# A minibinder for a bacterial CoA-binding domain

A histidine on one of the target's helices marked the site, lying against a threonine and a phenylalanine of the starting binder. The target was a bacterial CoA-binding domain-containing protein, and the binder was a 63-residue chain with two helices and a strand that paired with the target's backbone.

Target sequence: MGKKISNMNILFNLKSVAVIGASENEAKLGFHVMKSLTKGGFPGKIIPINPGSKEIMGLKTFPSIAELSYDIDLAIIVLPAKMVPAIFEECLTKGVKGIVLITAGFKEIDDPRGAELHQQLSKIVNKPHVPVMALIPLV

Starting binder: SEEEEEEEEEERREARKIVEEAARGRNEDIRFHFAGEPTPEDREFMAYIRPLLMRTLYDFVNN

This is the structural model for those sequences.
Amino acid sequence: MGKKISNMNILFNLKSVAVIGASENEAKLGFHVMKSLTKGGFPGKIIPINPGSKEIMGLKTFPSIAELSYDIDLAIIVLPAKMVPAIFEECLTKGVKGIVLITAGFKEIDDPRGAELHQQLSKIVNKPHVPVMALIPLV
Amino acid sequence: SEEEEEEEEEERREARKIVEEAARGRNEDIRFHFAGEPTPEDREFMAYIRPLLMRTLYDFVNN
């Protein structure tokens, strides 16, 4: 007789989170995202993404989400706004269930560059198979 | 780099504004987008992620 193996700790079925822009530098927002997940007791797998590091807070770190051989439920993006469209597309290609954006410069309505970027992301988000998204425009 | 330091200071300044507005009961900067009507799972996601994001921003501006 075999016993069922289940993950009882994830109420909304998110079993993995990738932090794109993770850091061990306390001056960076990516550090605080990692701290909140690890100290806040996220019960699933936490995967730091940073091309410049091999390990962050005791966790094996990868250069990109595309290099992961397994599925990722949630992607948290904490990168400069100019990098976001390409990374967002990479997350969609990976098939994540949800995306959280924490970025500066996204909310510049009177700046054509900021408004254009917002429109780019809105077009992507309105596609029929886009996952749940939370936006934090640090502007 | 000098450019990265300027971006960090801007991020911290804007994050402080978000945290201060939340303390005054004005918290409209965390927005959720769903392709359709939110499912019960989507609502559980919001209930989990919003406090996590607010704690993250609070720690960022105070450390």
């Amino acid at each position: 007789m075999g016993k069922k193996i289940s993950n009882m700790n994830i109420l909304f079925n998110l079993k993995s989170v990738a932090v794109i822009g993770a850091s061990e530098n306390e001056a960076k927002l990516g550090f605080h995202v990692m701290k909140s997940l690890t100290k806040g007791g996220f019960p699933g797998k936490i995967i730091p993404i940073n091309p410049g590091s091999k390990e962050i807070m005791g966790l094996k770190t990868f250069p990109s989400i595309a290099e992961l051989s397994y599925d990722i439920d949630l992607a948290i993006i904490v990168l400069p706004a100019k990098m976001v469209p390409a990374i967002f597309e990479e997350c969609l290609t990976k098939g994540v269930k949800g995306i959280v954006l924490i970025t500066a410069g996204f909310k510049e309505i009177d700046d054509p560059r900021g408004a254009e970027l917002h429109q780019q992301l809105s077009k992507i988000v309105n596609k029929p198979h886009v996952p749940v998204m939370a936006l934090i425009p640090l502007v | 780099s000098e450019e990265e330091e300027e971006e960090e200071e801007e991020e911290r300044r804007e994050a402080r504004k978000i945290v201060e507005e939340a303390a005054r009961g004005r918290n409209e900067d965390i927005r959720f987008h769903f392709a359709g009507e939110p499912t019960p799972e989507d609502r559980e996601f919001m209930a989990y992620i919003r406090p996590l994001l607010m704690r993250t921003l609070y720690d960022f501006v105070n450390n």

Nothing here was measured: the structures were computed, and every binding outcome was inferred from them. Each step applied its swaps to the working design, the best binder up to that point. Residues belong to the binder unless marked as the target's.

## Helix 1 and the loop after the strand

The complex bearing E11→R, E14→R and L57→S was likely far looser than the starting one, and the swaps were dropped. E14 had rested against target L138, while E11 and L57 only grazed the target. The variant could not be placed reliably, so its contacts offered no explanation.

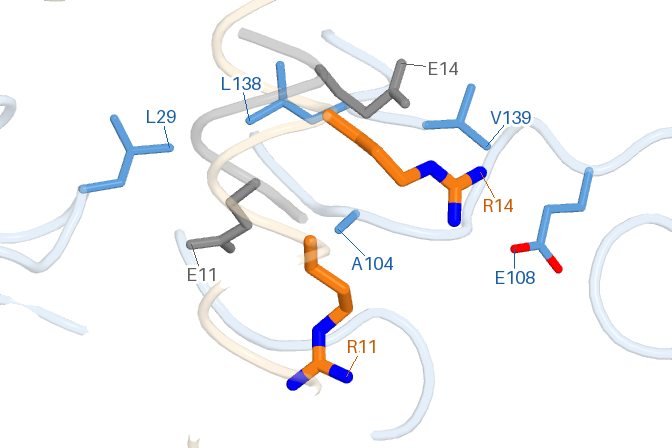
E11→R and E14→R, overlaid on the earlier pose near target L29, A104 and L138, with old side chains gray, new ones orange and target residues blue. In every panel, a dashed line is a polar contact in that particular model; the text counts only contacts that most of the models share.

For E7→F, A35→P and P40→E, the predicted change in binding was an increase, and this became the working design. F7 reached target P80, where glutamate had found no steady partner. P35 nestled against target H129, V130 and P131, where alanine had only brushed V130. Position 40 stayed free. Added nonpolar contact plausibly helped, although the whole binder also shifted.

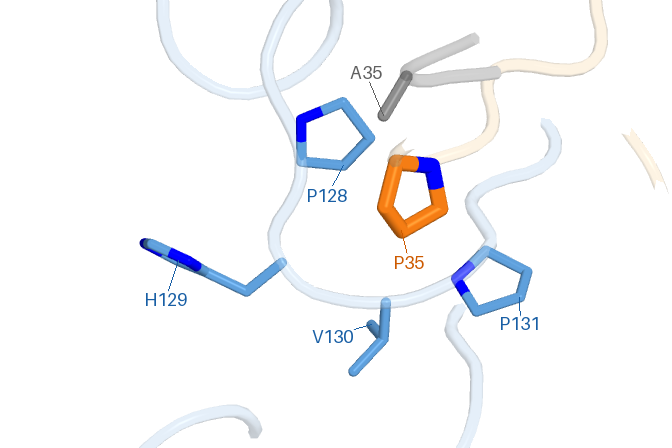
A35→P beside target P128, H129, V130 and P131.

The variant with E14→R, E40→N and D42→S was predicted to underperform the working design and was set aside. E14 had touched target A104 and hydrogen-bonded to the backbone of target G105; arginine instead lay against target F106. Positions 40 and 42 had little contact to lose. The missing hydrogen bond may have mattered, as may a lost salt bridge from E8 to target K28.

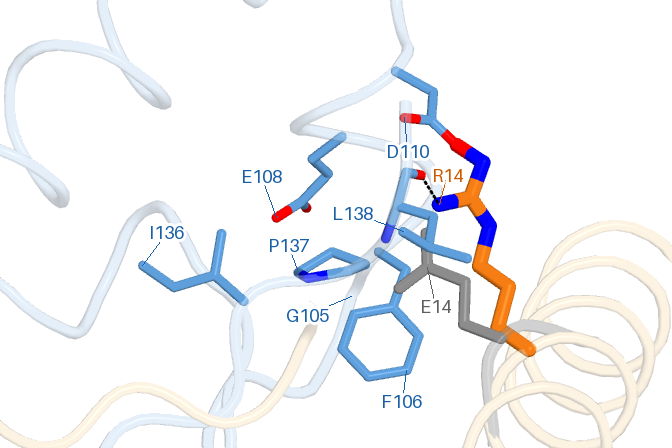
E14→R near target G105, F106 and E108.

## The strand and its flanking helices

Following R31→K, E41→M and L57→I, the modelled complex was less stable, and none was kept. K31 preserved the backbone hydrogen bond to target A134. M41 lost glutamate's contact with target L11, and the β-branched I57 touched target L135 instead of target L29. P35 also lost part of its seat, leaving several possible causes.

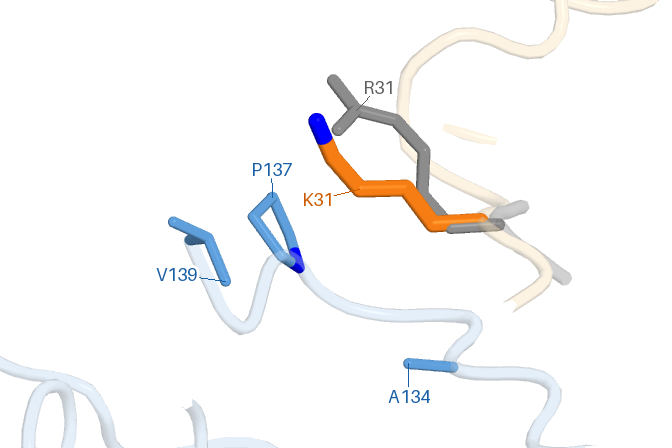
R31→K beside target A134 and P137.

With E8→K, E41→D and N63→D, the complex was likely looser, so the working design stood. K8 gave up the salt bridge to target K28, and D41 slipped off target L11. N63 had hydrogen-bonded to the backbone of target E26; aspartate bonded to target H32 but brought negative charge near that glutamate. Both ends of the binder thus appeared less well matched in charge.

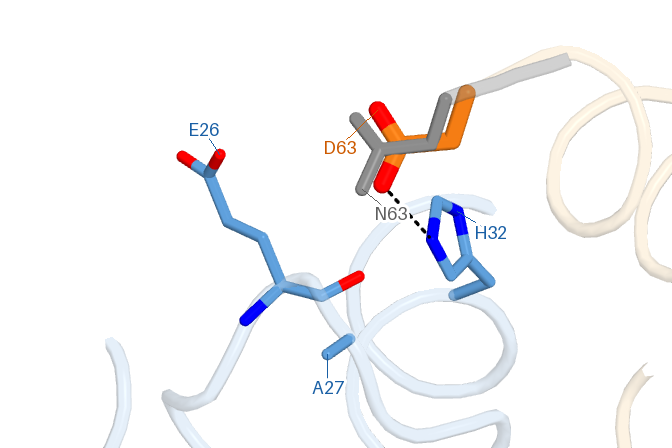
N63→D near target E26 and H32.

Predicted binding fell sharply for E44→D with L57→N, and the pair was discarded. E44 had touched target F12, and L57 target L29. No dependable pose emerged. As in the first step, a polar residue had replaced L57, suggesting a need for nonpolar bulk there, though neither swap was tested alone.

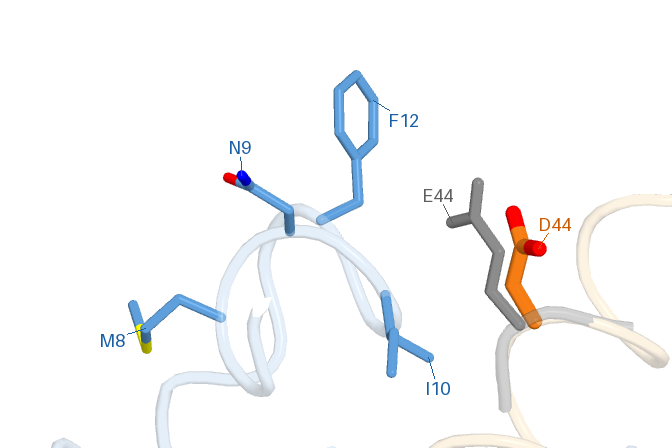
E44→D near target I10 and F12.

The E11→L, E41→G variant was expected to outperform the working design and replaced it. L11 kept glutamate's contacts with target L29 and A104 and added target T103, probably suiting this largely nonpolar patch better than a charge. G41 made no steady contact. Nearby, E4 took over the salt bridge to target K28, while E8 hydrogen-bonded to the backbone of target L29.

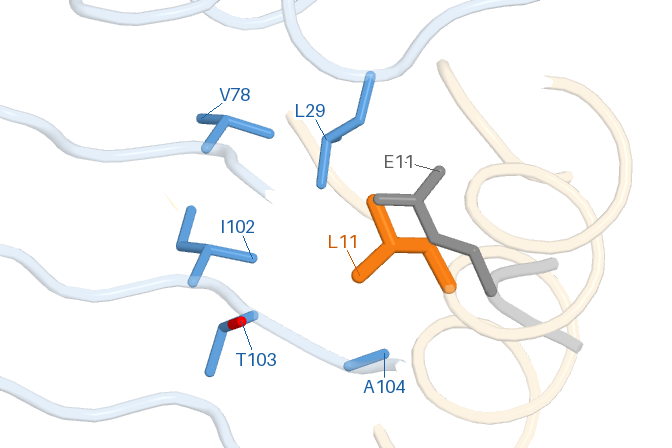
E11→L among target L29, T103 and A104.

## The aromatic contacts and the strand edge

Following F7→L, P35→V and F60→L, the computed complex was much less stable, and the swaps were abandoned. The smaller leucines lost target L79 at position 7 and target K28 at position 60. V35 left the target's P128–P131 loop for its L121, S122 and V132, and the strand pairing changed as the binder shifted. Removing three rings together may have unseated it.

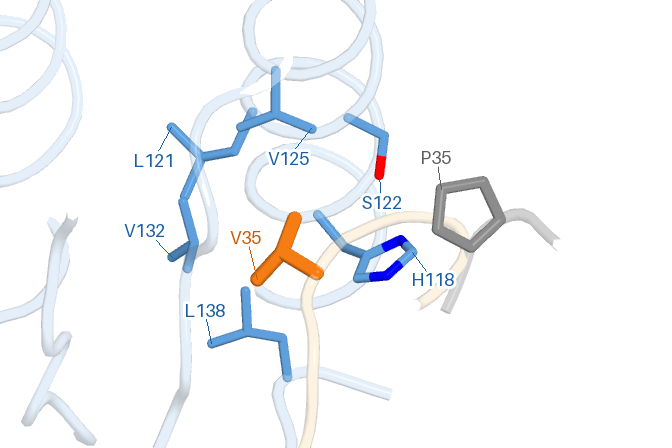
P35→V near target L121, S122 and V132, with the old binder overlaid on the new pose.

The complex bearing F7→N, E10→V and G41→A was likely looser and was not retained. Of phenylalanine's partners, target L79, P80 and A104, asparagine held only P80. Valine could not supply E10's hydrogen bond to the backbone of target G105, and A41 merely skimmed target I10. The losses along helix 1 seemed the likeliest cause.

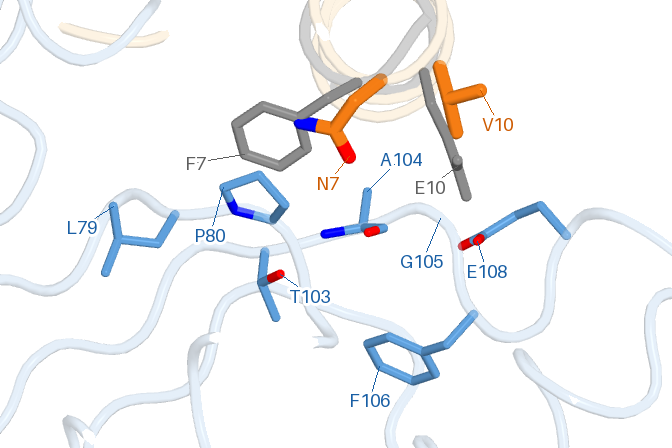
F7→N and E10→V near target L79, P80, A104 and G105.

For E40→Q, T56→R and F60→Y, predicted binding dropped steeply, leaving the working design in place. Position 40 had been free, but T56 had fitted against target H32 and V33 and hydrogen-bonded to target S36, with F60 alongside. Arginine may have been too long for that space, although the variant's pose was too uncertain to tell.

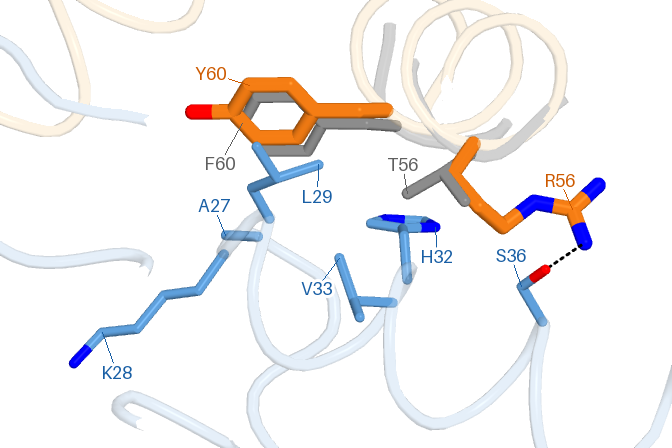
T56→R and F60→Y near target K28, H32, V33 and S36.

Modelled binding of the I18→V, H33→F, F34→L variant paralleled the working design, which stayed. V18 still touched target L135. F33 lost histidine's hydrogen bonds to target V125, N126 and V132, while L34 moved from target P131 to target H118 and L121. New contacts, including a salt bridge from E6 to target K107, perhaps compensated.

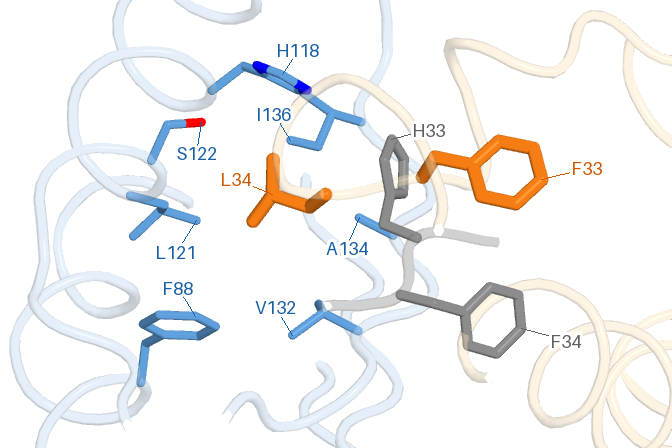
H33→F and F34→L near target H118, L121 and V132.

Following R31→V, L57→I and F60→M, the complex was predicted to be far less stable, and the variant was dropped. V31 kept the backbone bond to target A134. I57 lost target L29 and only grazed target L135, while M60 lost target K28. Weaker packing at these neighbouring helix positions was a plausible cause.

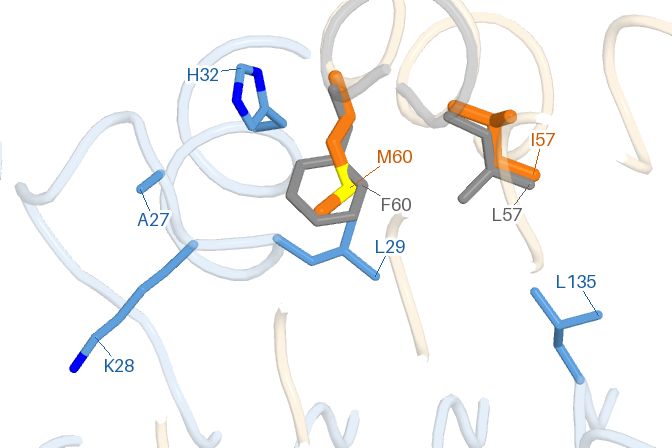
L57→I and F60→M near target K28, L29, H32 and L135.

With F7→Y, E44→N and F60→Y, the complex was likely no different, and the working design remained. Both tyrosines preserved the phenylalanine contacts, and Y7 added a hydrogen bond to the backbone of target L79. N44 traded target N7 and I10 for a hydrogen bond to target N13. Tyrosine's acceptance at 60 pointed toward T56→R as the earlier problem.

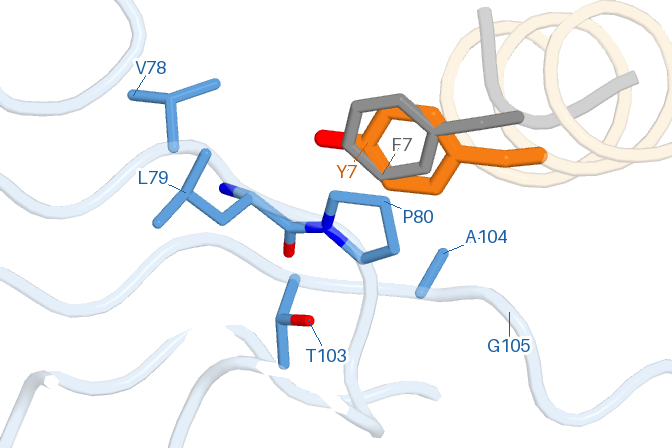
F7→Y beside target L79, P80 and A104.

## Helix 2 and the polar rim

Predicted binding rose for D29→G, E44→A and Y48→W, and all three were carried forward. Tyrosine had only skirted a hydrophobic patch, whereas the larger tryptophan settled against target L14, L37, F42 and L74. Position 29 remained marginal, and A44 gave up its contacts. Better filling by W48 was the most evident explanation, though it was not isolated.

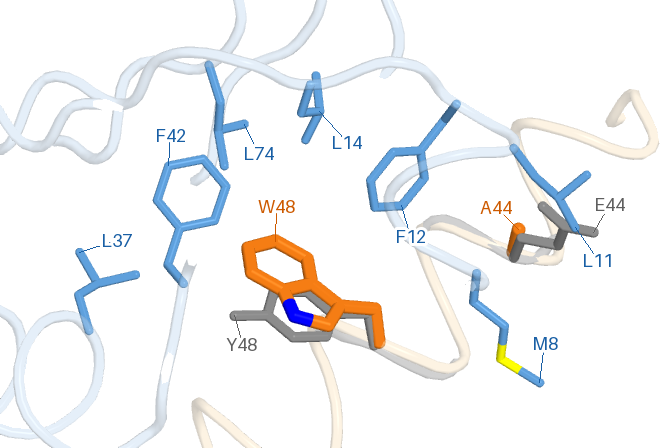
Y48→W and E44→A near target L14, L37, F42 and L74.

The E10→D, A15→Y, T56→A variant was expected to underperform and was left behind. The shorter D10 lost target A104, K107 and the backbone bond to G105, while A56 lost the hydrogen bond to target S36. Y15 made new contacts from target I102 to P137, but F7, L11 and I18 each lost one, suggesting that it crowded its neighbours.

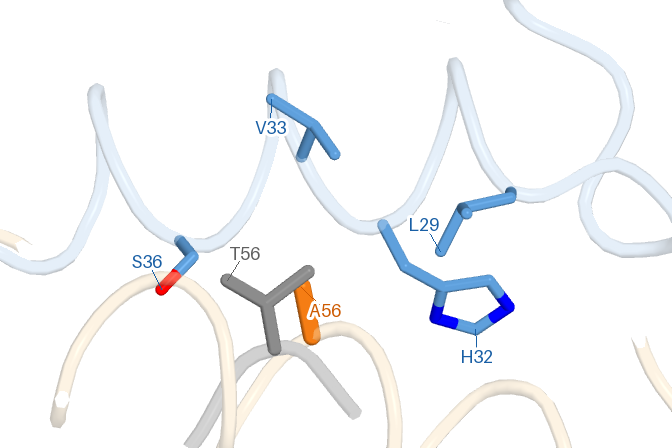
T56→A beside target H32, V33 and S36.

Following E4→D, E8→Q and R31→Q, the modelled complex was about equally stable, so nothing was adopted. D4 kept the salt bridge to target K28, Q8 the hydrogen bond to target L29's backbone, and Q31 the pairing with target A134. Only the first needed a charge, which aspartate retained.

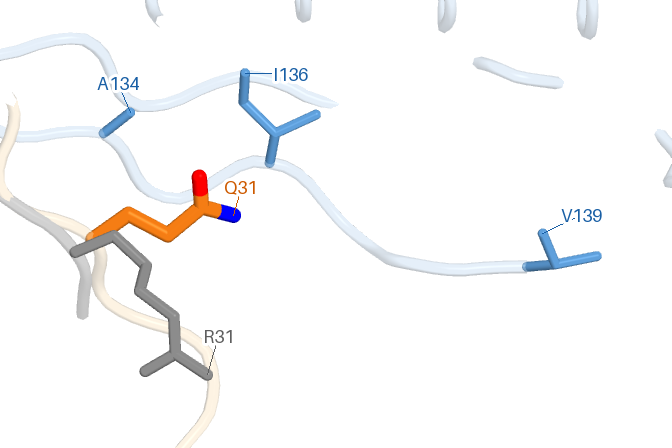
R31→Q beside target A134 and I136.

The complex bearing I49→S, R55→A and N63→Q was likely about as tight as the working design, which was retained. S49 lost target V100 but kept target M133, and position 55 remained peripheral. Q63 preserved the bond to target E26's backbone and added one to target H32, possibly offsetting the lost packing.

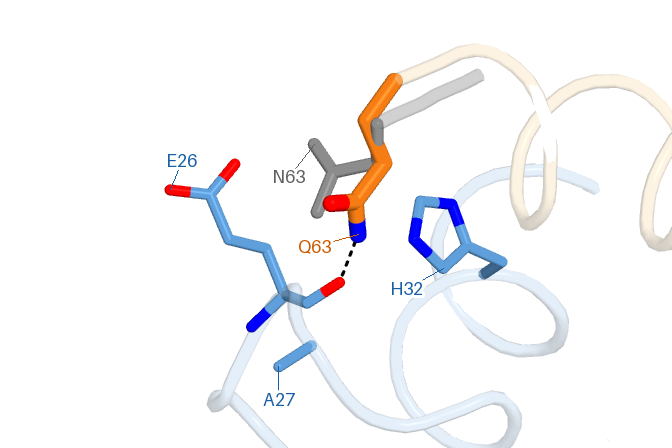
N63→Q near target E26 and H32.

For E10→D, T56→M and F60→V, the predicted change was a large decrease, and the swaps were rejected. D10 again lost the bond to target G105. M56 lost target H32 and the hydrogen bond to target S36, and V60 no longer reached target K28. Both helices had apparently loosened their hold.

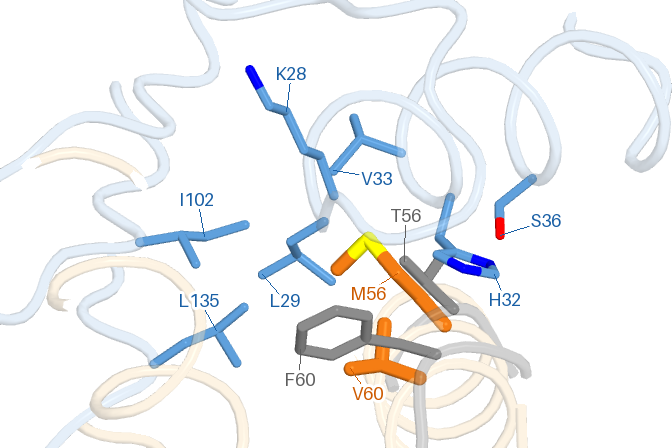
T56→M and F60→V near target K28, H32 and S36.

Predicted binding of the E8→Q, R13→E, R31→H variant matched the working design, which stayed unchanged. Q8 and H31 kept their bonds to the target's backbone, and H31 also touched target P137. E13 removed a positive charge near target K107 but formed no steady contact, perhaps explaining the lack of gain.

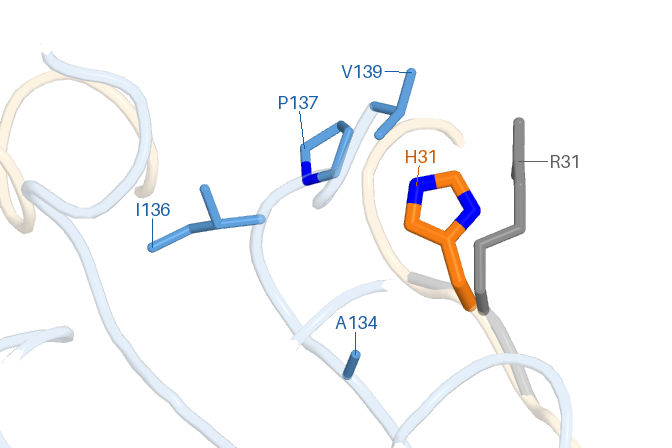
R31→H beside target A134 and P137.

## The whole interface

The best design carried E7→F, E11→L, D29→G, A35→P, P40→E, E41→G, E44→A and Y48→W. It was predicted to bind far better than the start, with a confidently modelled interface.

Final binder: SEEEEEFEEELRREARKIVEEAARGRNEGIRFHFPGEPTEGDRAFMAWIRPLLMRTLYDFVNN

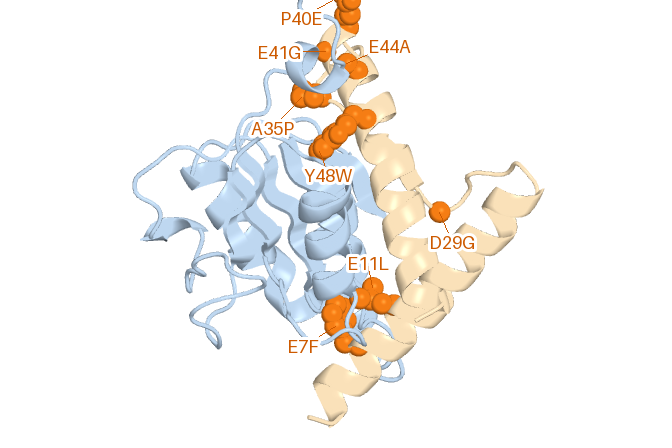
The final complex, with the target pale blue, the binder pale orange and side chains differing from the start as orange spheres.

Because swaps came in groups, individual preferences remained inferences. On helix 1, the predictions favored phenylalanine or tyrosine at 7 against target L79 and P80, leucine at 11 against target L29 and A104, glutamate at 10 to reach target G105, and an acid at 4 beside target K28. The strand paired with target V132 and A134 through its backbone, accepting glutamine or histidine at 31, and proline at 35 suited the target's P128–P131 loop.

On helix 2, they favored tryptophan at 48 in the hydrophobic patch, threonine at 56 beside target S36, leucine at 57 between target L29 and L135, and an aromatic ring at 60 across target K28, L29 and H32. They weighed against losing the aromatic rings, replacing T56, placing polar or β-branched residues at 57, shortening E10, putting positive charges at 8 or 14, and bringing an acid near target E26.